A tryptophan, with its broad indole ring set in a loop, was the most distinctive residue of this site on aminoglycoside N(6')-acetyltransferase type 1, a bacterial antibiotic-resistance enzyme. Every structure and every effect on binding described here came from computation, not experiment.

The target: MVQGIQFGYDCSVSDICVRLAQLSDRDQLVRLREALWPKSSAEEHARELTQILEGKAPVTMPLIILVAEASDRILAGFLEIDLRSHADGCNPSRPVGYIEGWYVAENYRHRGIGRKLLAVAEEWARTQECVEMASDTWVDNEVSQRVHEALGYEVVDRCVHYRKTL

The starting design, a 78-residue minibinder: SEFYDTNLPLDELVALVVFRIRRDVRKMENHRGRALTDAEKDAVARAIARVLVEYPAPDSSFDDVARRVRRAMREEGI

Computed backbone of the complex, before any changes:
Amino acid sequence: MVQGIQFGYDCSVSDICVRLAQLSDRDQLVRLREALWPKSSAEEHARELTQILEGKAPVTMPLIILVAEASDRILAGFLEIDLRSHADGCNPSRPVGYIEGWYVAENYRHRGIGRKLLAVAEEWARTQECVEMASDTWVDNEVSQRVHEALGYEVVDRCVHYRKTL
Amino acid sequence: SEFYDTNLPLDELVALVVFRIRRDVRKMENHRGRALTDAEKDAVARAIARVLVEYPAPDSSFDDVARRVRRAMREEGI
């Protein structure tokens, strides 16, 4: 069960189940995170994941990791989301669901897995009383910009920060 | 409120800021295609320290602290 919400995804018929990450996912998550952030070492990823998955990360608001599990227990991707008290272009009076990392393994792309991860993250954010989602990307990352805009996010700043009303 | 309390002991505030800023650094390293150099890491540390010394704690959210650190990093040339 994702924190504080019941998601109705049925994994028994589909190839992909989106769920909250568990400690048993750590080794696969290290590889997925390393693919997303290759300049951080595997050891740094493992240390940080241990903090997050054990609930010991130094954060002031909830931080979770969602994983997309294929039928053979292989993780196809992940989404890392936390809450922020505000984000650029968003309402400062409510928490904002902030996408910190979002990655789908190459073998699993173009099957809607990224969208499934995002939908579960957005529902989690709603259970946390968020009315907005946010993320950012570099101005010159056109692929990331096009994906965000196709998923209903708006550009709100020059240092491309994204928002979606939930 | 549950969002953030800058009256925390300095060590705890440093841990919170370092954890958040490391995420910004990862995105920056991806954009640049390389890790930060030791000089750039020192500049990040200076930016964090400067903001924490100057920051008026009671009225600010943690996200405001993180934003000020990112601005200070840009002033250092990061």

That tryptophan, Trp37, lay against the binder's first helix, which also reached the target's acidic Glu44, Glu48 and Glu80 and its largely nonpolar Ala57–Leu63 stretch. The binder's third helix faced the target's Arg84, Ser85 and His86.

## Trial 1: E29K and D63Q

If I had to sum up the prediction for E29K with D63Q, it would be "much worse." Binder Glu29 had rested against target Lys39, while Asp63 had hydrogen-bonded to the target's Ser85 and His86. The variant could not be placed confidently. Both changes removed negative charge beside basic target residues, a plausible cost.

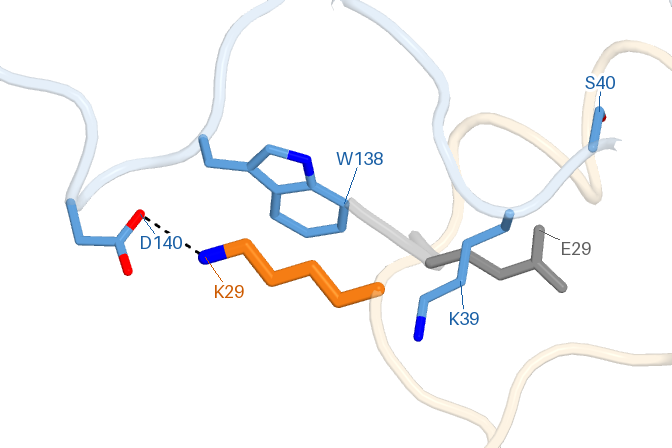
E29K near target Lys39 and Ser40, with the old side chain gray, the new one orange and target residues blue. Only one of the repeated predictions is pictured each time, with dashes for its possible hydrogen bonds; the description keeps to bonds found in a majority of the models.

## Trial 2: R22I and D64I

Variant R22I/D64I, scored against the target, gave a predicted loss in affinity. Isoleucine could replace neither Arg22's salt bridge to target Glu44 nor Asp64's hydrogen bond to target His86, although Ile64 still touched that histidine. Binder Arg26 also lost its bridge to Glu44, suggesting that nonpolar packing compensated poorly for these polar links.

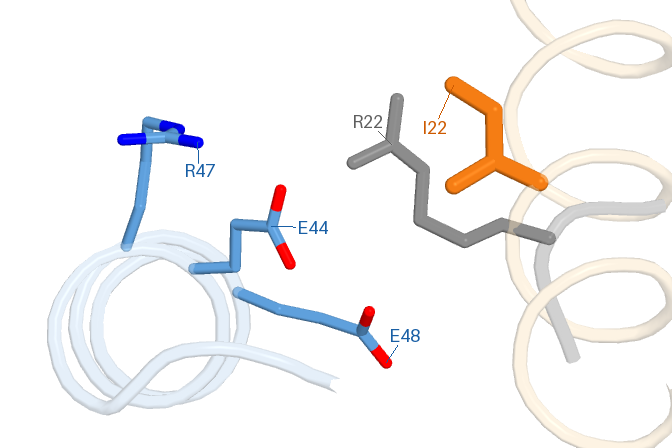
R22I near target Glu44, Arg47 and Glu48.

## Trial 3: R20F and R26Y

Modeling suggested that, upon R20F and R26Y, the binder lost much of its affinity. No reliable binding arrangement emerged. Arg20 had sat near the like-charged target Arg84, but Arg26 had paired with the target's Glu44 and Glu48, hydrogen-bonded to Ser40 and lain against Trp37. Tyrosine cannot form those salt bridges, making them the likelier loss.

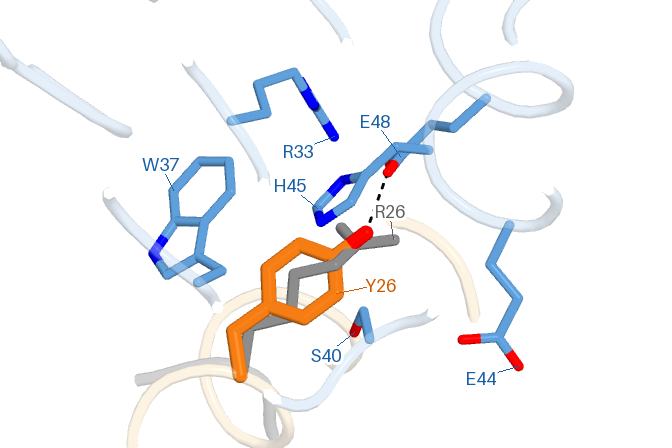
R26Y near target Trp37, Ser40, Glu44 and Glu48.

## Trial 4: K27I and D63I

Per the model, K27I with D63I probably lowered affinity sharply. Lys27 had formed a salt bridge with target Asp136, and Asp63 had hydrogen-bonded to the target's Ser85–His86 loop. Isoleucine offered neither charge nor side-chain hydrogen bonds, which may explain why the binder's position became uncertain.

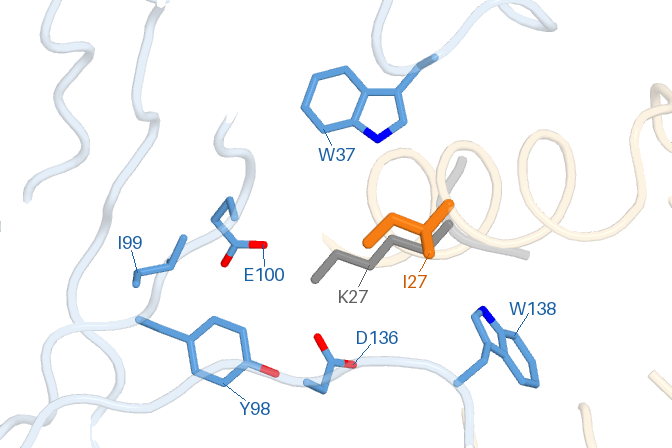
K27I, laid onto the earlier design's pose, near target Trp37, Asp136 and Trp138.

## Trial 5: E29L and H31D

The E29L/H31D variant showed greatly reduced binding in the prediction. It had no trustworthy placement. Leu29 removed the charge beside target Lys39. His31 had leaned on target Trp138 and hydrogen-bonded to Asp140, so an aspartate there might have repelled its former partner.

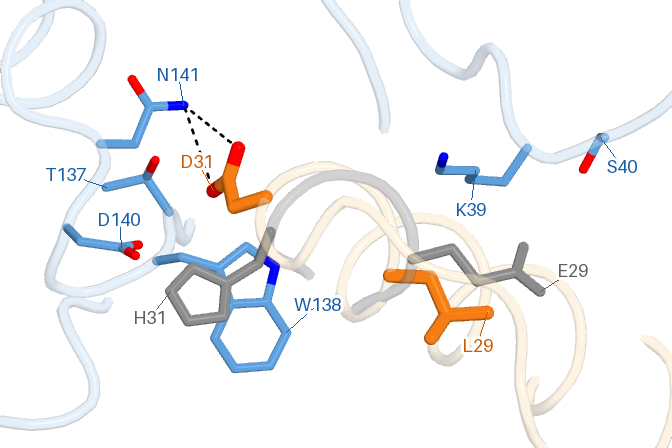
H31D and E29L near target Lys39, Trp138 and Asp140.

## Trial 6: F3L and K27E

In a word, the prediction for F3L with K27E was "worse." Phe3 had covered the target's Met61, Ser85 and Pro95, whereas the smaller Leu3 met Thr60 instead. Glu27 hydrogen-bonded to target Trp37 but gave up the lysine's links to Asp136 and Trp138. Reversing a charge beside an aspartate probably contributed.

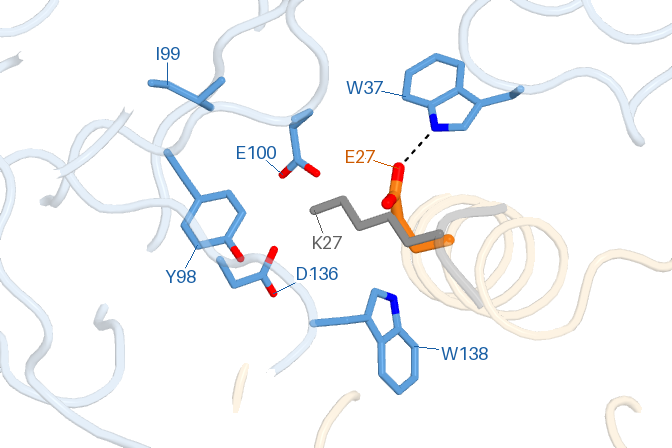
K27E near target Trp37, Glu100 and Asp136.

## Trial 7: H31L and D63T

Scored against the target, variant H31L/D63T had a lower computed affinity. Leu31 stayed against target Trp138 but could not hydrogen-bond to Asp140. Thr63 kept a hydrogen bond to target Ser85, yet lost the aspartate's bonds to the loop backbone and its contact with Arg84. Each replacement apparently did only part of the original job.

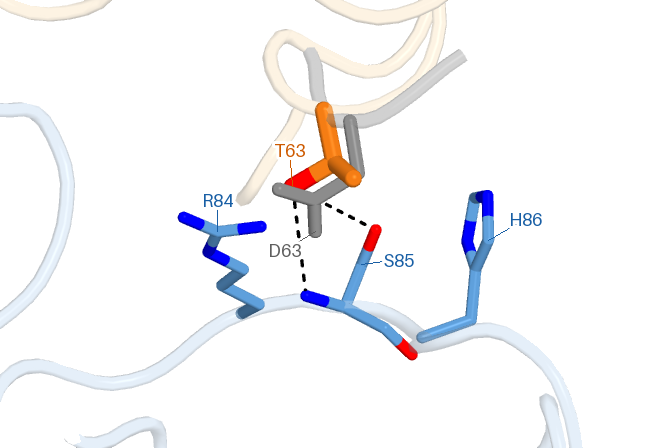
D63T beside target Arg84, Ser85 and His86.

## Trial 8: F62E and D63R

Modeling suggested that the binder lost affinity upon F62E and D63R. Phe62 had only grazed target Thr60, but Asp63 had been closely engaged with Arg84, Ser85 and His86. Neither replacement held a lasting contact. A long, positive side chain presumably suited the neighborhood of target Arg84 poorly.

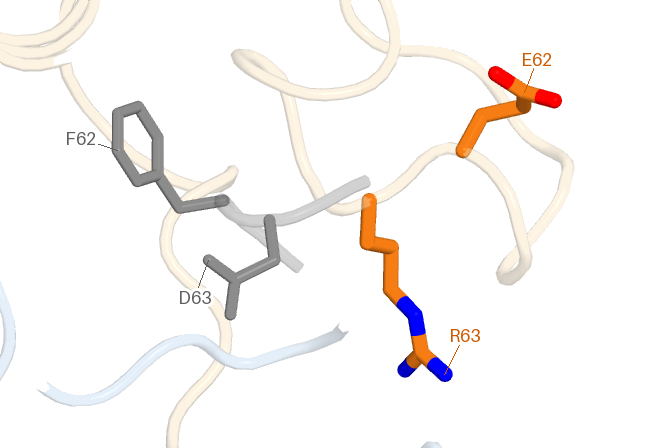
D63R and F62E, with the old binder laid onto the new pose and no target residue close enough to draw.

## Trial 9: F19S and R26L

According to the model, F19S with R26L probably weakened binding severely. Phe19 had nestled among the target's Glu48, Ile52, Ala57, Pro58, Val59 and Leu63, a space serine is too small to fill. Leu26 also removed the charge facing target Glu44 and Glu48. Either could explain the absence of a dependable docked structure.

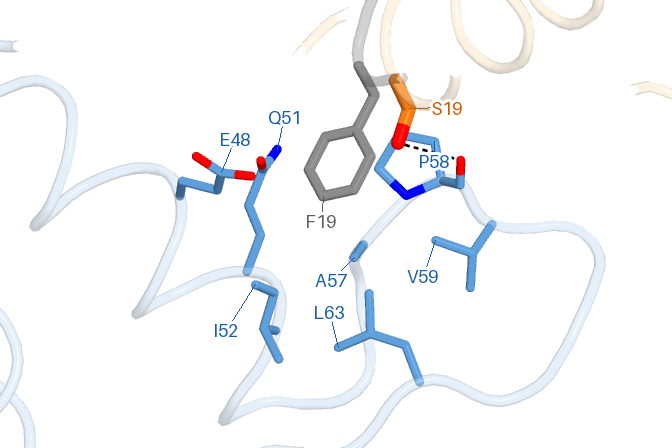
F19S near target Ile52, Pro58, Val59 and Leu63.

## Trial 10: F3Y and F19H

The F3Y/F19H variant showed much weaker predicted binding. Its position on the target was unresolved. Tyr3 added a hydroxyl to a ring that had touched target Met61 and Pro95. His19 kept an aromatic ring, but a smaller, more polar one, probably ill suited to target Ile52, Val59 and Leu63.

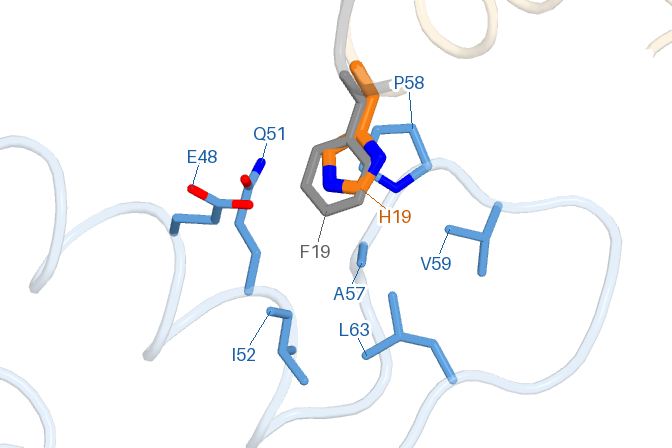
F19H near target Ile52, Pro58, Val59 and Leu63.

## Trial 11: N30G and D63Y

Summed up briefly, the forecast for N30G with D63Y was "far worse." No convincing complex formed in the model. Asn30 had touched target Trp37 and hydrogen-bonded to the backbone of Leu36; glycine has no side chain and tends to loosen helices. Tyr63 put a bulky ring where a compact acid had engaged the target's Ser85–His86 loop.

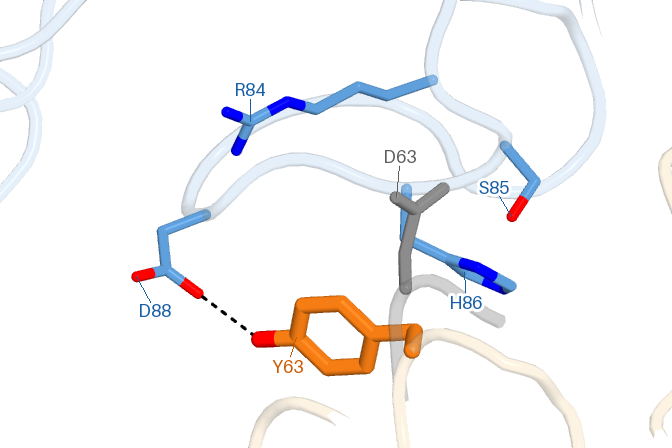
D63Y near target Arg84, Ser85, His86 and Asp88.

## Trial 12: S61T and F62I

Variant S61T/F62I, scored against the target, gave a predicted gain in affinity. Thr61 kept serine's hydrogen bond to target Ser85 and added packing against it, plausibly through its extra methyl group. Ile62, like the phenylalanine, only brushed target Thr60. Elsewhere, binder Arg22 gained a salt bridge to target Glu48, while His31 lost its bond to Asp140. Neither change could be credited alone, and both were carried forward in the best design so far.

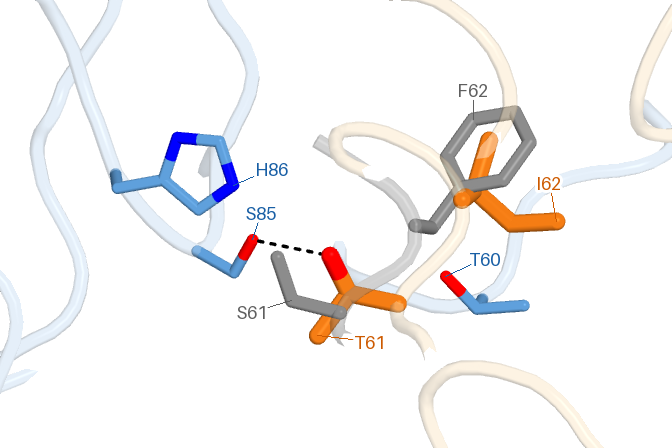
S61T and F62I near target Thr60, Ser85 and His86.

## Trial 13: A15T and T61I

Modeling suggested that, upon A15T and T61I, affinity fell far below that of the best design so far. The variant lacked a credible placement. Ile61 removed the hydroxyl that serine and threonine had both offered target Ser85. Thr15 brought a branched side chain, less comfortable in a helix, where alanine had fitted against target Pro58.

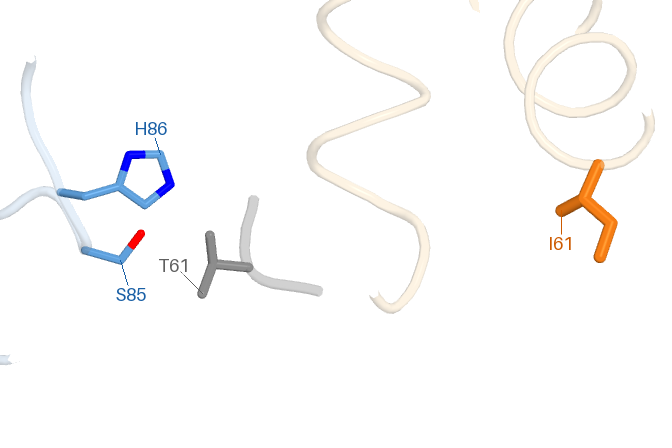
T61I, laid onto the earlier design's pose, near target Ser85 and His86.

## Trial 14: N30D and A35E

Per the model, N30D with A35E probably lowered affinity. Asp30 touched target Trp37 but lost asparagine's hydrogen bond to the Leu36 backbone, perhaps because a carboxylate cannot donate one. Glu35, like alanine, scarcely reached target Lys39, so the added charge found no firm partner.

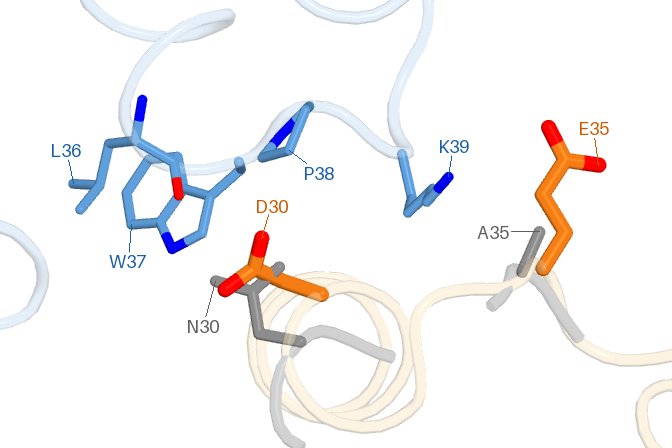
N30D and A35E near target Leu36, Trp37 and Lys39.

## Trial 15: E2P and F19L

The E2P/F19L variant showed sharply reduced binding in the calculation. Pro2 lost only a marginal contact with target Thr60. Leu19, however, retained just Pro58 from the phenylalanine's broad set of target partners. Together with the serine and histidine variants, this suggested that the position needed size as well as hydrophobicity.

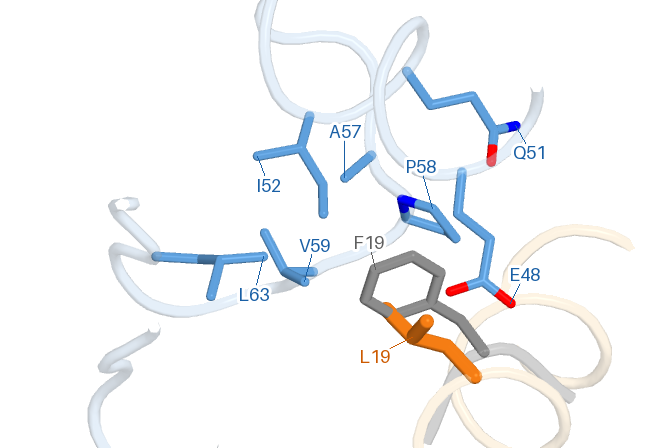
F19L near target Ile52, Pro58, Val59 and Leu63.

## Trial 16: L16P and E75R

My one-word summary of the prediction for L16P with E75R would be "better." Pro16 kept leucine's contacts with target Pro58 and Thr60 but lost Val59. Arg75 made a backbone hydrogen bond to target Arg163, where Glu75 had held no stable contact. Binder Phe3 and Tyr4 also gained packing, against target Glu129 and Ser85 respectively. Proline usually strains a helix, and these contacts did not clearly explain the gain. Both changes were kept.

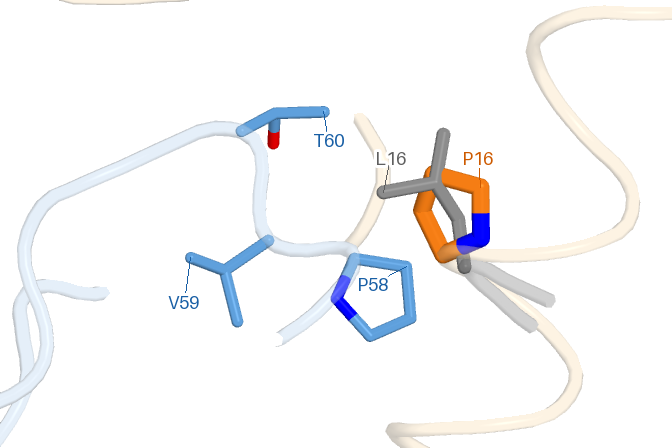
L16P near target Pro58, Val59 and Thr60.

## The final design

The best design overall carried L16P, S61T, F62I and E75R. It was predicted to bind far better than the start, with a confidently modeled interface.

Its sequence: SEFYDTNLPLDELVAPVVFRIRRDVRKMENHRGRALTDAEKDAVARAIARVLVEYPAPDSTIDDVARRVRRAMRREGI

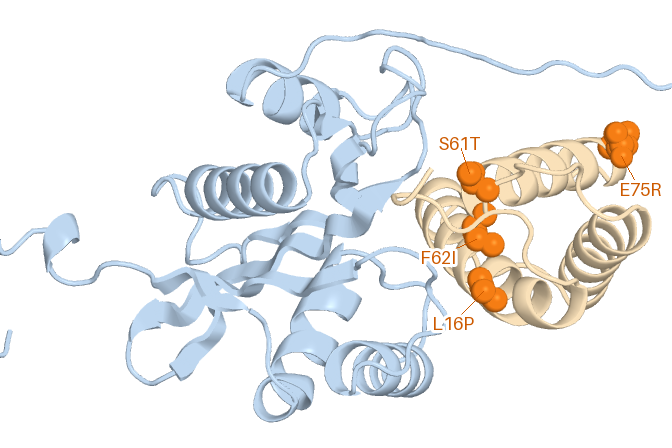
The final complex, with the target pale blue, the binder pale orange and side chains that differ from the start as orange spheres.

## What this target wants

Because changes came in pairs, each preference was an inference. On the binder's first helix, the predictions favored a large nonpolar ring, Phe19, against target Ile52, Pro58, Val59 and Leu63. They favored positive side chains facing the target's acids: in the final model, Arg23 and Arg26 paired with Glu48, Arg23 also with Glu80, and Lys27 with Glu100 rather than Asp136. Binder Asn30 and His31 combined hydrogen bonding with packing near the target's Trp37 and Trp138.

At the target's Arg84–His86 loop, the predictions favored compact polar groups on the binder: a hydroxyl at position 61 and aspartates at 63 and 64. Every variant that replaced Asp63 fared worse. The predictions argued against shrinking Phe19, removing or reversing the charges at 26, 27 and 63, and trading hydrogen-bonding side chains for purely nonpolar ones.